Scientist: The binder covers a largely helical face of its target, a Lachnospiraceae protein of the WXG100 family of type VII secretion targets.

The target sequence is MMMDVHLKVTPEELKVKAEQVNGHLSALRQRFQSMEQSVNRSASYWQGEAGDMHRRDYQERKEGIGEIFRRLSEQVSDLQAIAANYQESERQVSEFLGDLPSDVIL

The starting 80-residue minibinder is DDDDDDRRRRVRRRKKKKQKKVKKRIKRIDKWASQFLKFLRKFGPDDDDDDYREFYELLFMVYKELRNAYGQIYEKYKDQ

Computed backbone of the complex, before any changes:
Amino acid sequence: MMMDVHLKVTPEELKVKAEQVNGHLSALRQRFQSMEQSVNRSASYWQGEAGDMHRRDYQERKEGIGEIFRRLSEQVSDLQAIAANYQESERQVSEFLGDLPSDVIL
Amino acid sequence: DDDDDDRRRRVRRRKKKKQKKVKKRIKRIDKWASQFLKFLRKFGPDDDDDDYREFYELLFMVYKELRNAYGQIYEKYKDQ
Repeated sequence: MMMDVHLKVTPEELKVKAEQVNGHLSALRQRFQSMEQSVNRSASYWQGEAGDMHRRDYQERKEGIGEIFRRLSEQVSDLQAIAANYQESERQVSEFLGDLPSDVIL
Repeated sequence: DDDDDDRRRRVRRRKKKKQKKVKKRIKRIDKWASQFLKFLRKFGPDDDDDDYREFYELLFMVYKELRNAYGQIYEKYKDQ
């Protein structure tokens, strides 16, 4: 049985992952806006104590979800920054180890 | 040579610092995932609230994606 090759994360793969996570977060933000619009529209057809409670419960959820979005956005930004620094770190290591010019062979 | 040894030490120190920063981010993500679970206990969807349930599931998946990405970076720096 052939052994699987362990793939190291490249700077390019990390950038793609960060973009994917950022895209998923953006899509979730849009979905939450649609859910909010649905809740707000309910005021036109669902009045009374139960309807009022439904909208109040949403406002409490919105506050917590807003904080969650803020924290996730911060971590996505940090991940993007790490991906850029990962490319720079790889350049610094390569520079230290030295790439010999093709015309200088030991 | 002493100059080559100094350069190698500086590179190792830079990688170790970056590894520590990544590990700190992983701990922060784990802390926030725990706080998210507490949020779900208080404000989690009822069985009939499919839109909120699916939304929370997708949101938790983003936490897991971030955790996985930082974990891959940590393993990369650990091996170097």

What is that face like?

Colleague: It is a hydrophobic strip, including the target's V21, L28, I68, L72 and L79, bordered by polar residues such as R31, R71 and Q75. Two binder helices lie along it. Every structure and binding verdict here comes from computation, with nothing measured.

Scientist: If we put R8E/P45K/V62I into the binder, does it hold on any differently?

Colleague: Yes, it is predicted to hold on better, and becomes the running best. The pose shifts, and in the second helix I62 meets the target's H24, L25 and L28, where valine touched L72. Positions 8 and 45 make no steady contact before or after. The larger side chain may fill the strip better, though no mutation is isolated.

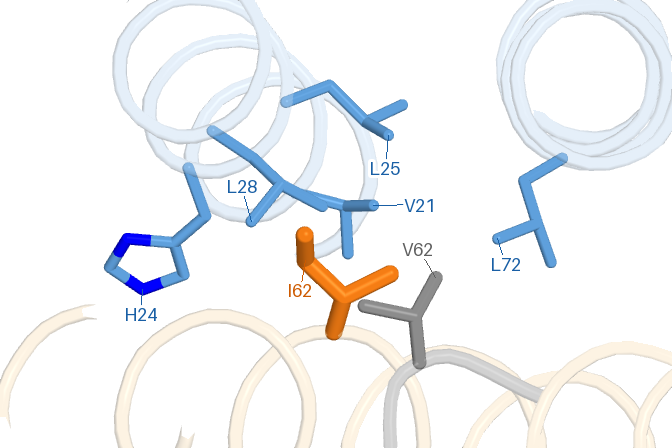
V62I is shown near the target's H24, L25, L28 and L72, with the old side chain gray, the new one orange and target residues blue. In every panel, a dashed line is a polar contact in that particular model; some don't hold up in repeat predictions, and the text doesn't count them.

Scientist: I need a binder at least as good as the running best. Does R25V/L58D/I62Q clear that bar?

Colleague: No, it falls far short, with no reliable predicted pose. In the running best, first-helix R25 bonds with the target's Q75 and D78, while L58 and I62 rest against target L28. Losing those bonds and putting polar groups on the strip could both be costly.

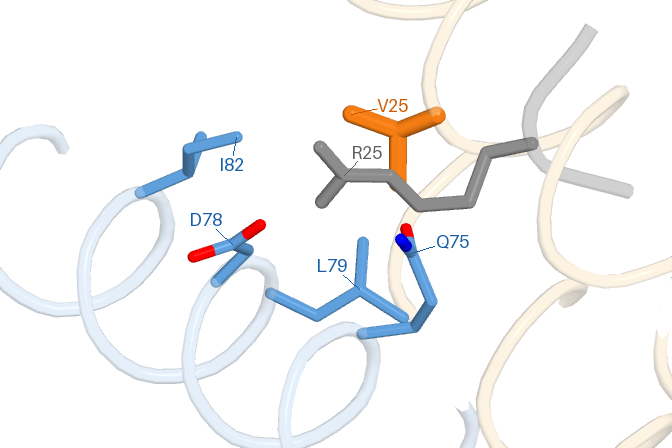
R25V is shown with the target's Q75, D78, L79 and I82.

Scientist: What does E54R/K76R do to the interaction?

Colleague: It loosens the predicted interaction. Binder E54 forms a salt bridge with the target's R31, and arginine puts like charges together instead. Position 76 also gives up packing on target Y86 and only grazes E90. Either could hurt.

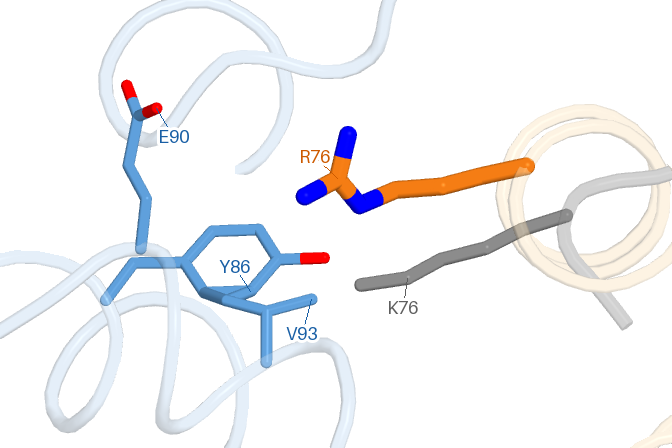
K76R is shown with the target's Y86, E90 and V93.

Scientist: Does R25M/E54R/M61L change the hold?

Colleague: Yes, the predicted hold is far weaker, and the pose is uncertain. Methionine cannot replace R25's polar bonds, and E54R again removes the partner of target R31. What becomes of binder M61's contact with target H24 is unknown.

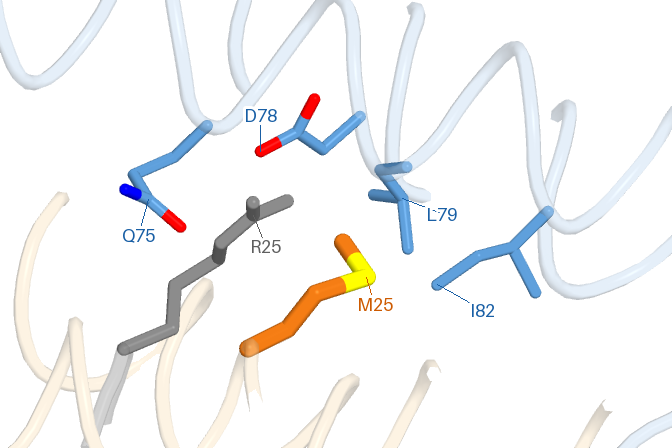
R25M is shown with the target's Q75, D78, L79 and I82.

Scientist: Does D47N/L66E measure up to the running best?

Colleague: No, it is predicted to be far worse, without a trustworthy pose. Loop residue D47 only brushes the target's S38, but L66 sits against target V21 and Q75. Burying a charge there seems the likelier problem.

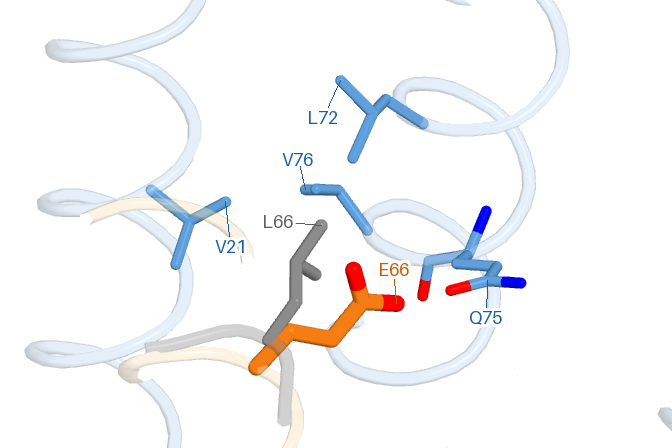
L66E is shown with the target's V21, L72, Q75 and V76.

Scientist: How does Q35E/K76L affect the interaction?

Colleague: It tightens it in the prediction, giving a new running best. Binder position 35 trades packing on the target's I68 for a salt bridge with R71. L76 keeps the contact with target Y86 and adds K8. Both charge pairing and extra nonpolar contact may help.

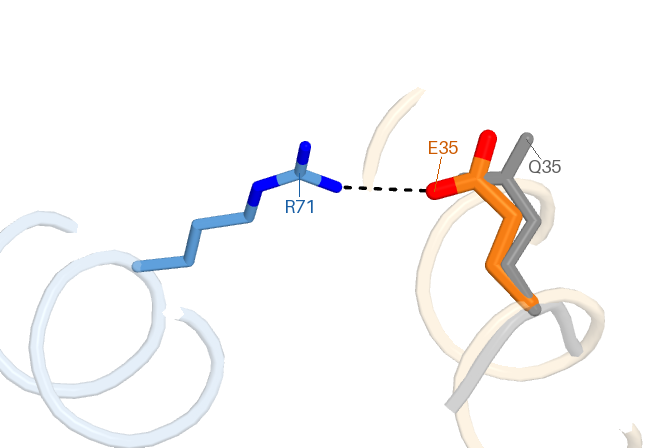
Q35E is shown with the target's R71, the old binder laid onto the new pose.

Scientist: If we swap in F39Y/F43L/L58K, is the grip different?

Colleague: Yes, the modelled grip weakens. Binder F39 lies against the target's R61, G64 and I65, and F43 against D57 and R61, but neither replacement keeps steady contact. K58 still touches target L28 while bringing a positive charge near R31, which probably adds to the cost.

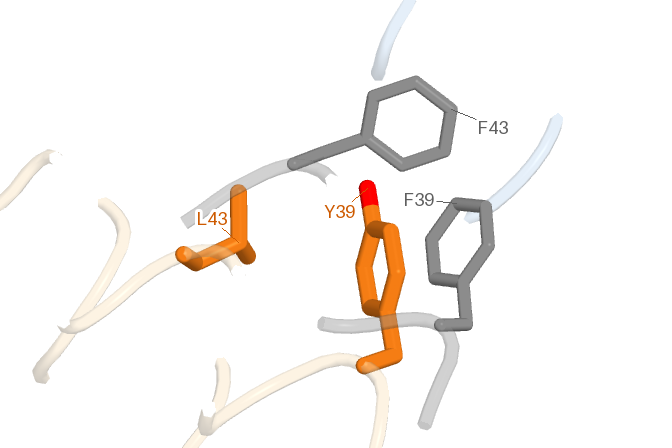
F39Y and F43L are shown with the old binder laid onto the new pose and no target residue close enough to draw.

Scientist: Does L66V/A69K clear the bar?

Colleague: No, it falls short in the prediction. The shorter V66 loses the target's V21. K69 gains a salt bridge with target E13 but stops packing on K17, and binder N68 loses its hydrogen bond to K17. The new bridge apparently does not compensate.

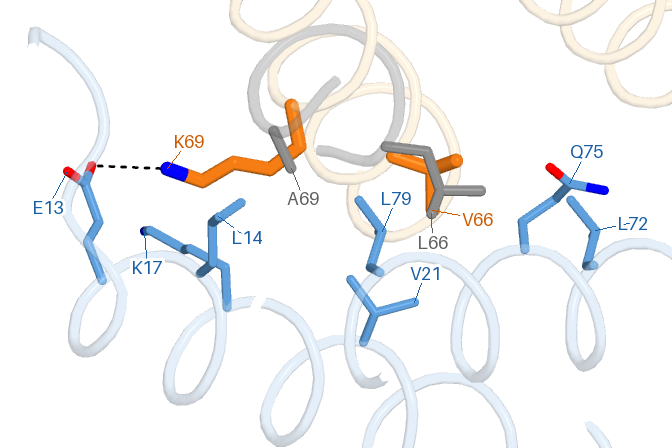
A69K and L66V are shown with the target's E13, K17, V21, Q75 and L79.

Scientist: What does D46Q/L58W do?

Colleague: It loosens the computed interaction. Loop position 46 hardly touches the target either way. W58 adds target H24 to leucine's contacts with A27 and L28, while binder Q72 loses its hydrogen bond to target K17. The contacts offer no clear explanation.

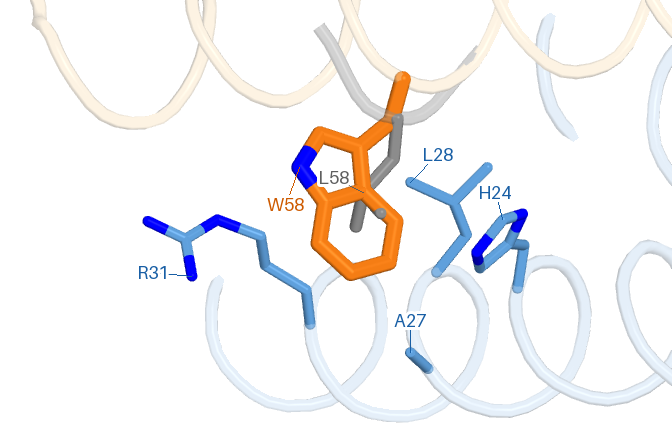
L58W is shown with the target's H24, A27, L28 and R31.

Scientist: Does F43L/D51N hold on any differently?

Colleague: Not really; the prediction is about the same, so the running best stays. L43 lets go of the target's D57 but keeps R61, and position 51 still touches target M35. The ring at 43 looks dispensable.

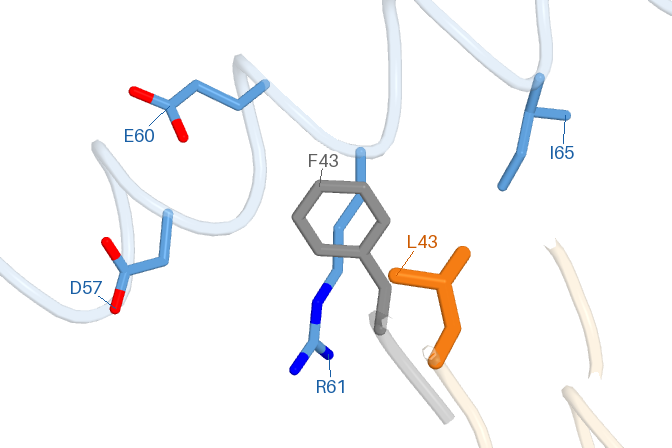
F43L is shown with the target's D57, E60, R61 and I65.

Scientist: Is I29F/F36M at least as good as the running best?

Colleague: No, it is predicted to fall far short. In the first helix, position 29 still meets the target's Q75, while 36 keeps I68 but loses R71. Binder F39, E54 and L66 each lose some packing too. The bulkier F29 might unsettle the fit, but the cause is unclear.

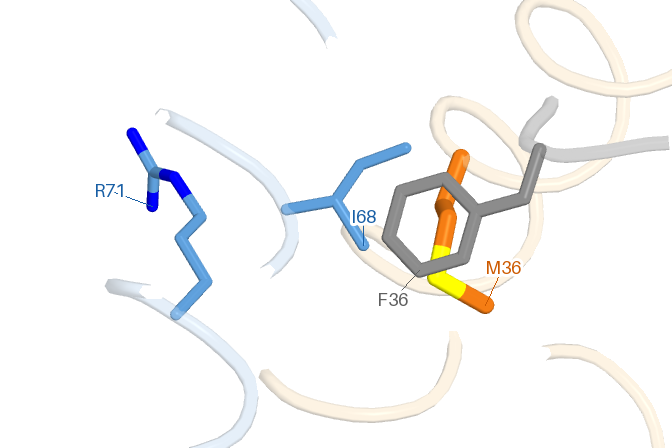
F36M is shown with the target's I68 and R71.

Scientist: What happens to the interaction with F36D/D51R/F55W?

Colleague: It is predicted to tighten, and this mutant becomes the running best. D36 still touches the target's I68 and turns phenylalanine's packing on R71 into a salt bridge. R51 stays on target M35, and W55 adds R31 to contacts with L28, F32, M35 and I65. An acid plausibly suits the strip's charged border, though the credit cannot be divided.

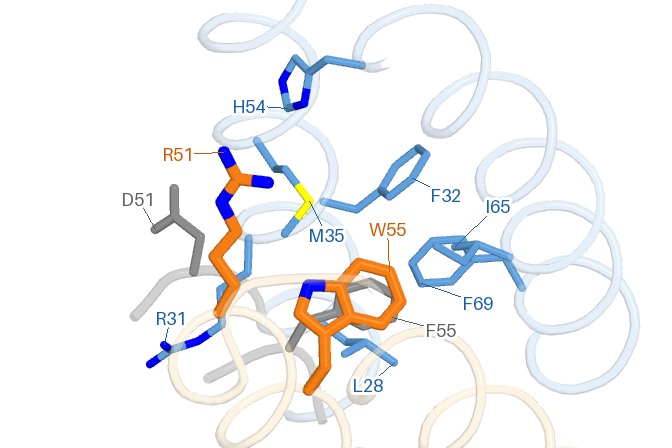
F55W and D51R are shown with the target's L28, R31, F32, M35 and I65.

Scientist: Does swapping in F43L/I73V alter the hold?

Colleague: Not really; the modelled hold is much as before, and we keep the running best. L43 still meets the target's R61, and V73 retains L14 and I82. Smaller hydrophobic side chains seem sufficient at both positions.

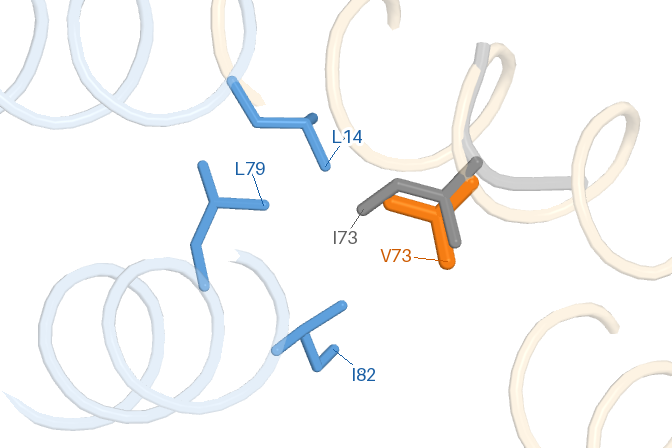
I73V is shown with the target's L14, L79 and I82.

Scientist: Does R25Q/W55M clear the bar?

Colleague: Yes, it surpasses it in the prediction and takes over as the running best. Q25 keeps the hydrogen bond to the target's Q75 but drops the salt bridge with D78. M55 retains target L28, R31 and F32, giving up M35 and I65, while binder R51 gains hydrogen bonds to target S34. Perhaps the slimmer methionine lets that end settle.

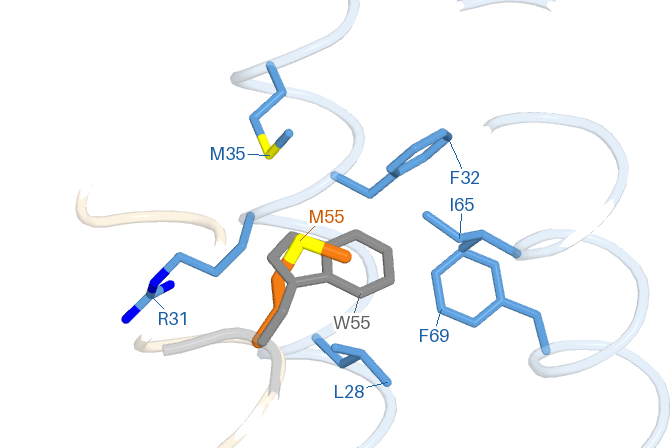
W55M is shown with the target's L28, R31, F32, M35 and I65.

Scientist: What does F43I/D79Q do to binding?

Colleague: Nothing notable is predicted, so neither mutation is kept. I43 rests on the target's R61 as phenylalanine does, and loop position 79 goes from no steady contact to grazing target L7.

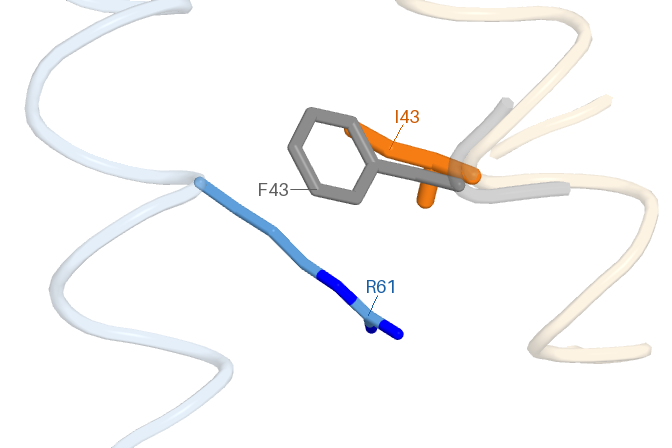
F43I is shown with the target's R61.

Scientist: Is the hold any different with K15N/D79Q?

Colleague: No, it is computed to be about the same, and the running best stands. Position 15, in the first helix, has no steady contact either way, and Q79 merely brushes the target's K8.

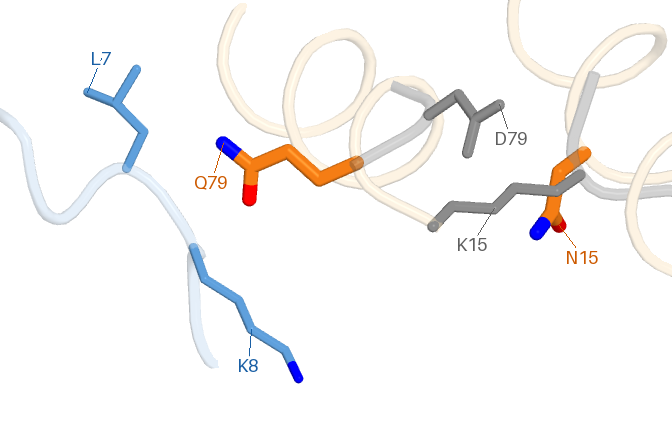
D79Q and K15N are shown with the target's L7 and K8.

Scientist: Does L58M/E65R/L66Q meet the standard of the running best?

Colleague: No, its predicted binding falls short. M58 trades the target's H24 for R31, and R65 loses glutamate's hydrogen bond to H24. Q66 keeps target V21 and Q75 but brings an amide onto the strip. Binder Q25 and R51 lose hydrogen bonds too, so the cost may be shared.

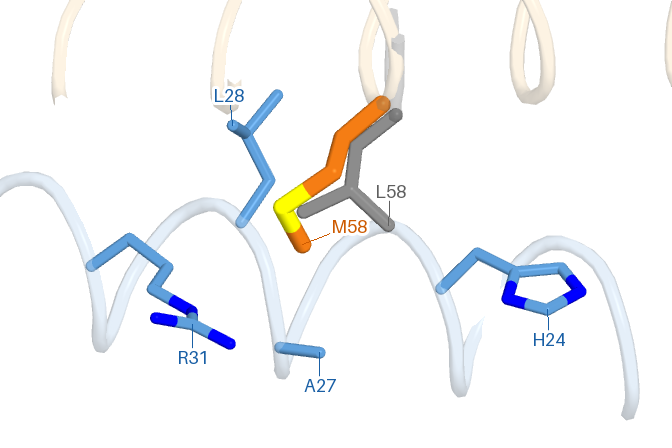
L58M is shown with the target's H24, A27, L28 and R31.

Scientist: And what does M55W/A69K/I73L do to the interaction?

Colleague: It greatly loosens it in the prediction. W55 adds the target's I65, but L73 loses L14. K69 keeps alanine's contacts with target K17 and L79, yet binder N68 and Q72 lose their hydrogen bonds to K17. Both A69K mutants disturb bonding to that lysine, which suggests crowding or repulsion.

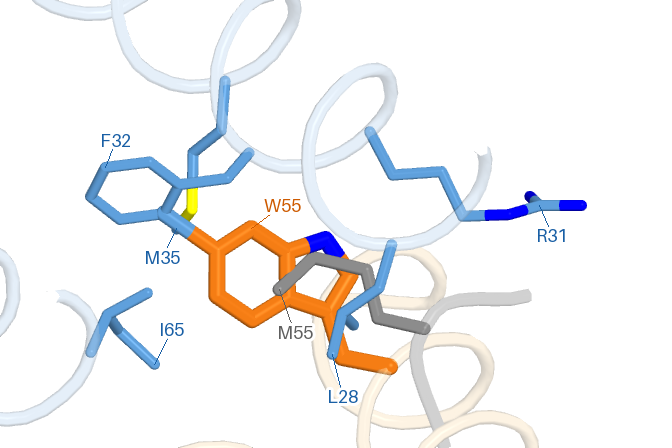
M55W is shown with the target's L28, R31, F32, M35 and I65.

Scientist: Which design is best overall?

Colleague: The one reached with R25Q/W55M, which has a confidently modelled interface and is predicted to bind far better than the start. Relative to the start, it carries R8E/R25Q/Q35E/F36D/P45K/D51R/F55M/V62I/K76L.

Its sequence is DDDDDDRERRVRRRKKKKQKKVKKQIKRIDKWASEDLKFLRKFGKDDDDDRYREMYELLFMIYKELRNAYGQIYELYKDQ

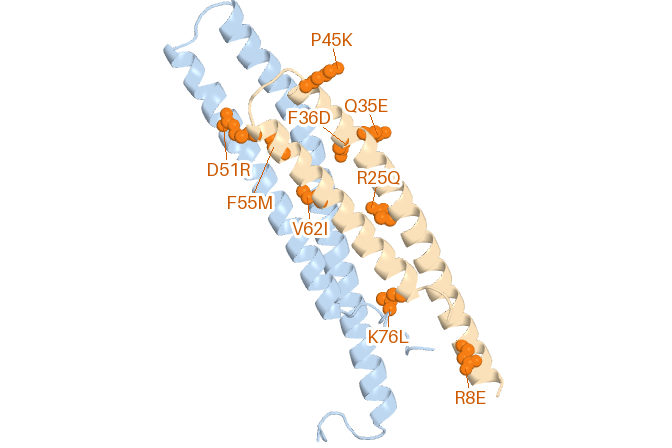
The final complex has the target in pale blue, the binder in pale orange and side chains that differ from the start as orange spheres.

Scientist: So what does this target want from a binder?

Colleague: The predictions favor a hydrophobic second-helix face: binder M55, L58 and I62 over the target's H24 to F32 stretch, L66 on V21, a small A69 by K17, isoleucine or valine at 73, and L76 on Y86. Binder W32 and F39 supply first-helix packing, while position 43 accepts phenylalanine, leucine or isoleucine.

Along the borders, they favor acids at binder 36 and 54, facing target R71 and R31. They also favor hydrogen bonds from binder 25 to target Q75, from R51 to S34, from E65 to H24, and from N68 and Q72 to K17.

They disfavor positive charges at binder 54, 58, 65 and 69, polar replacements at 58, 62 and 66, and nonpolar ones at 25. Since every mutant combines several changes, each single-position preference remains an inference.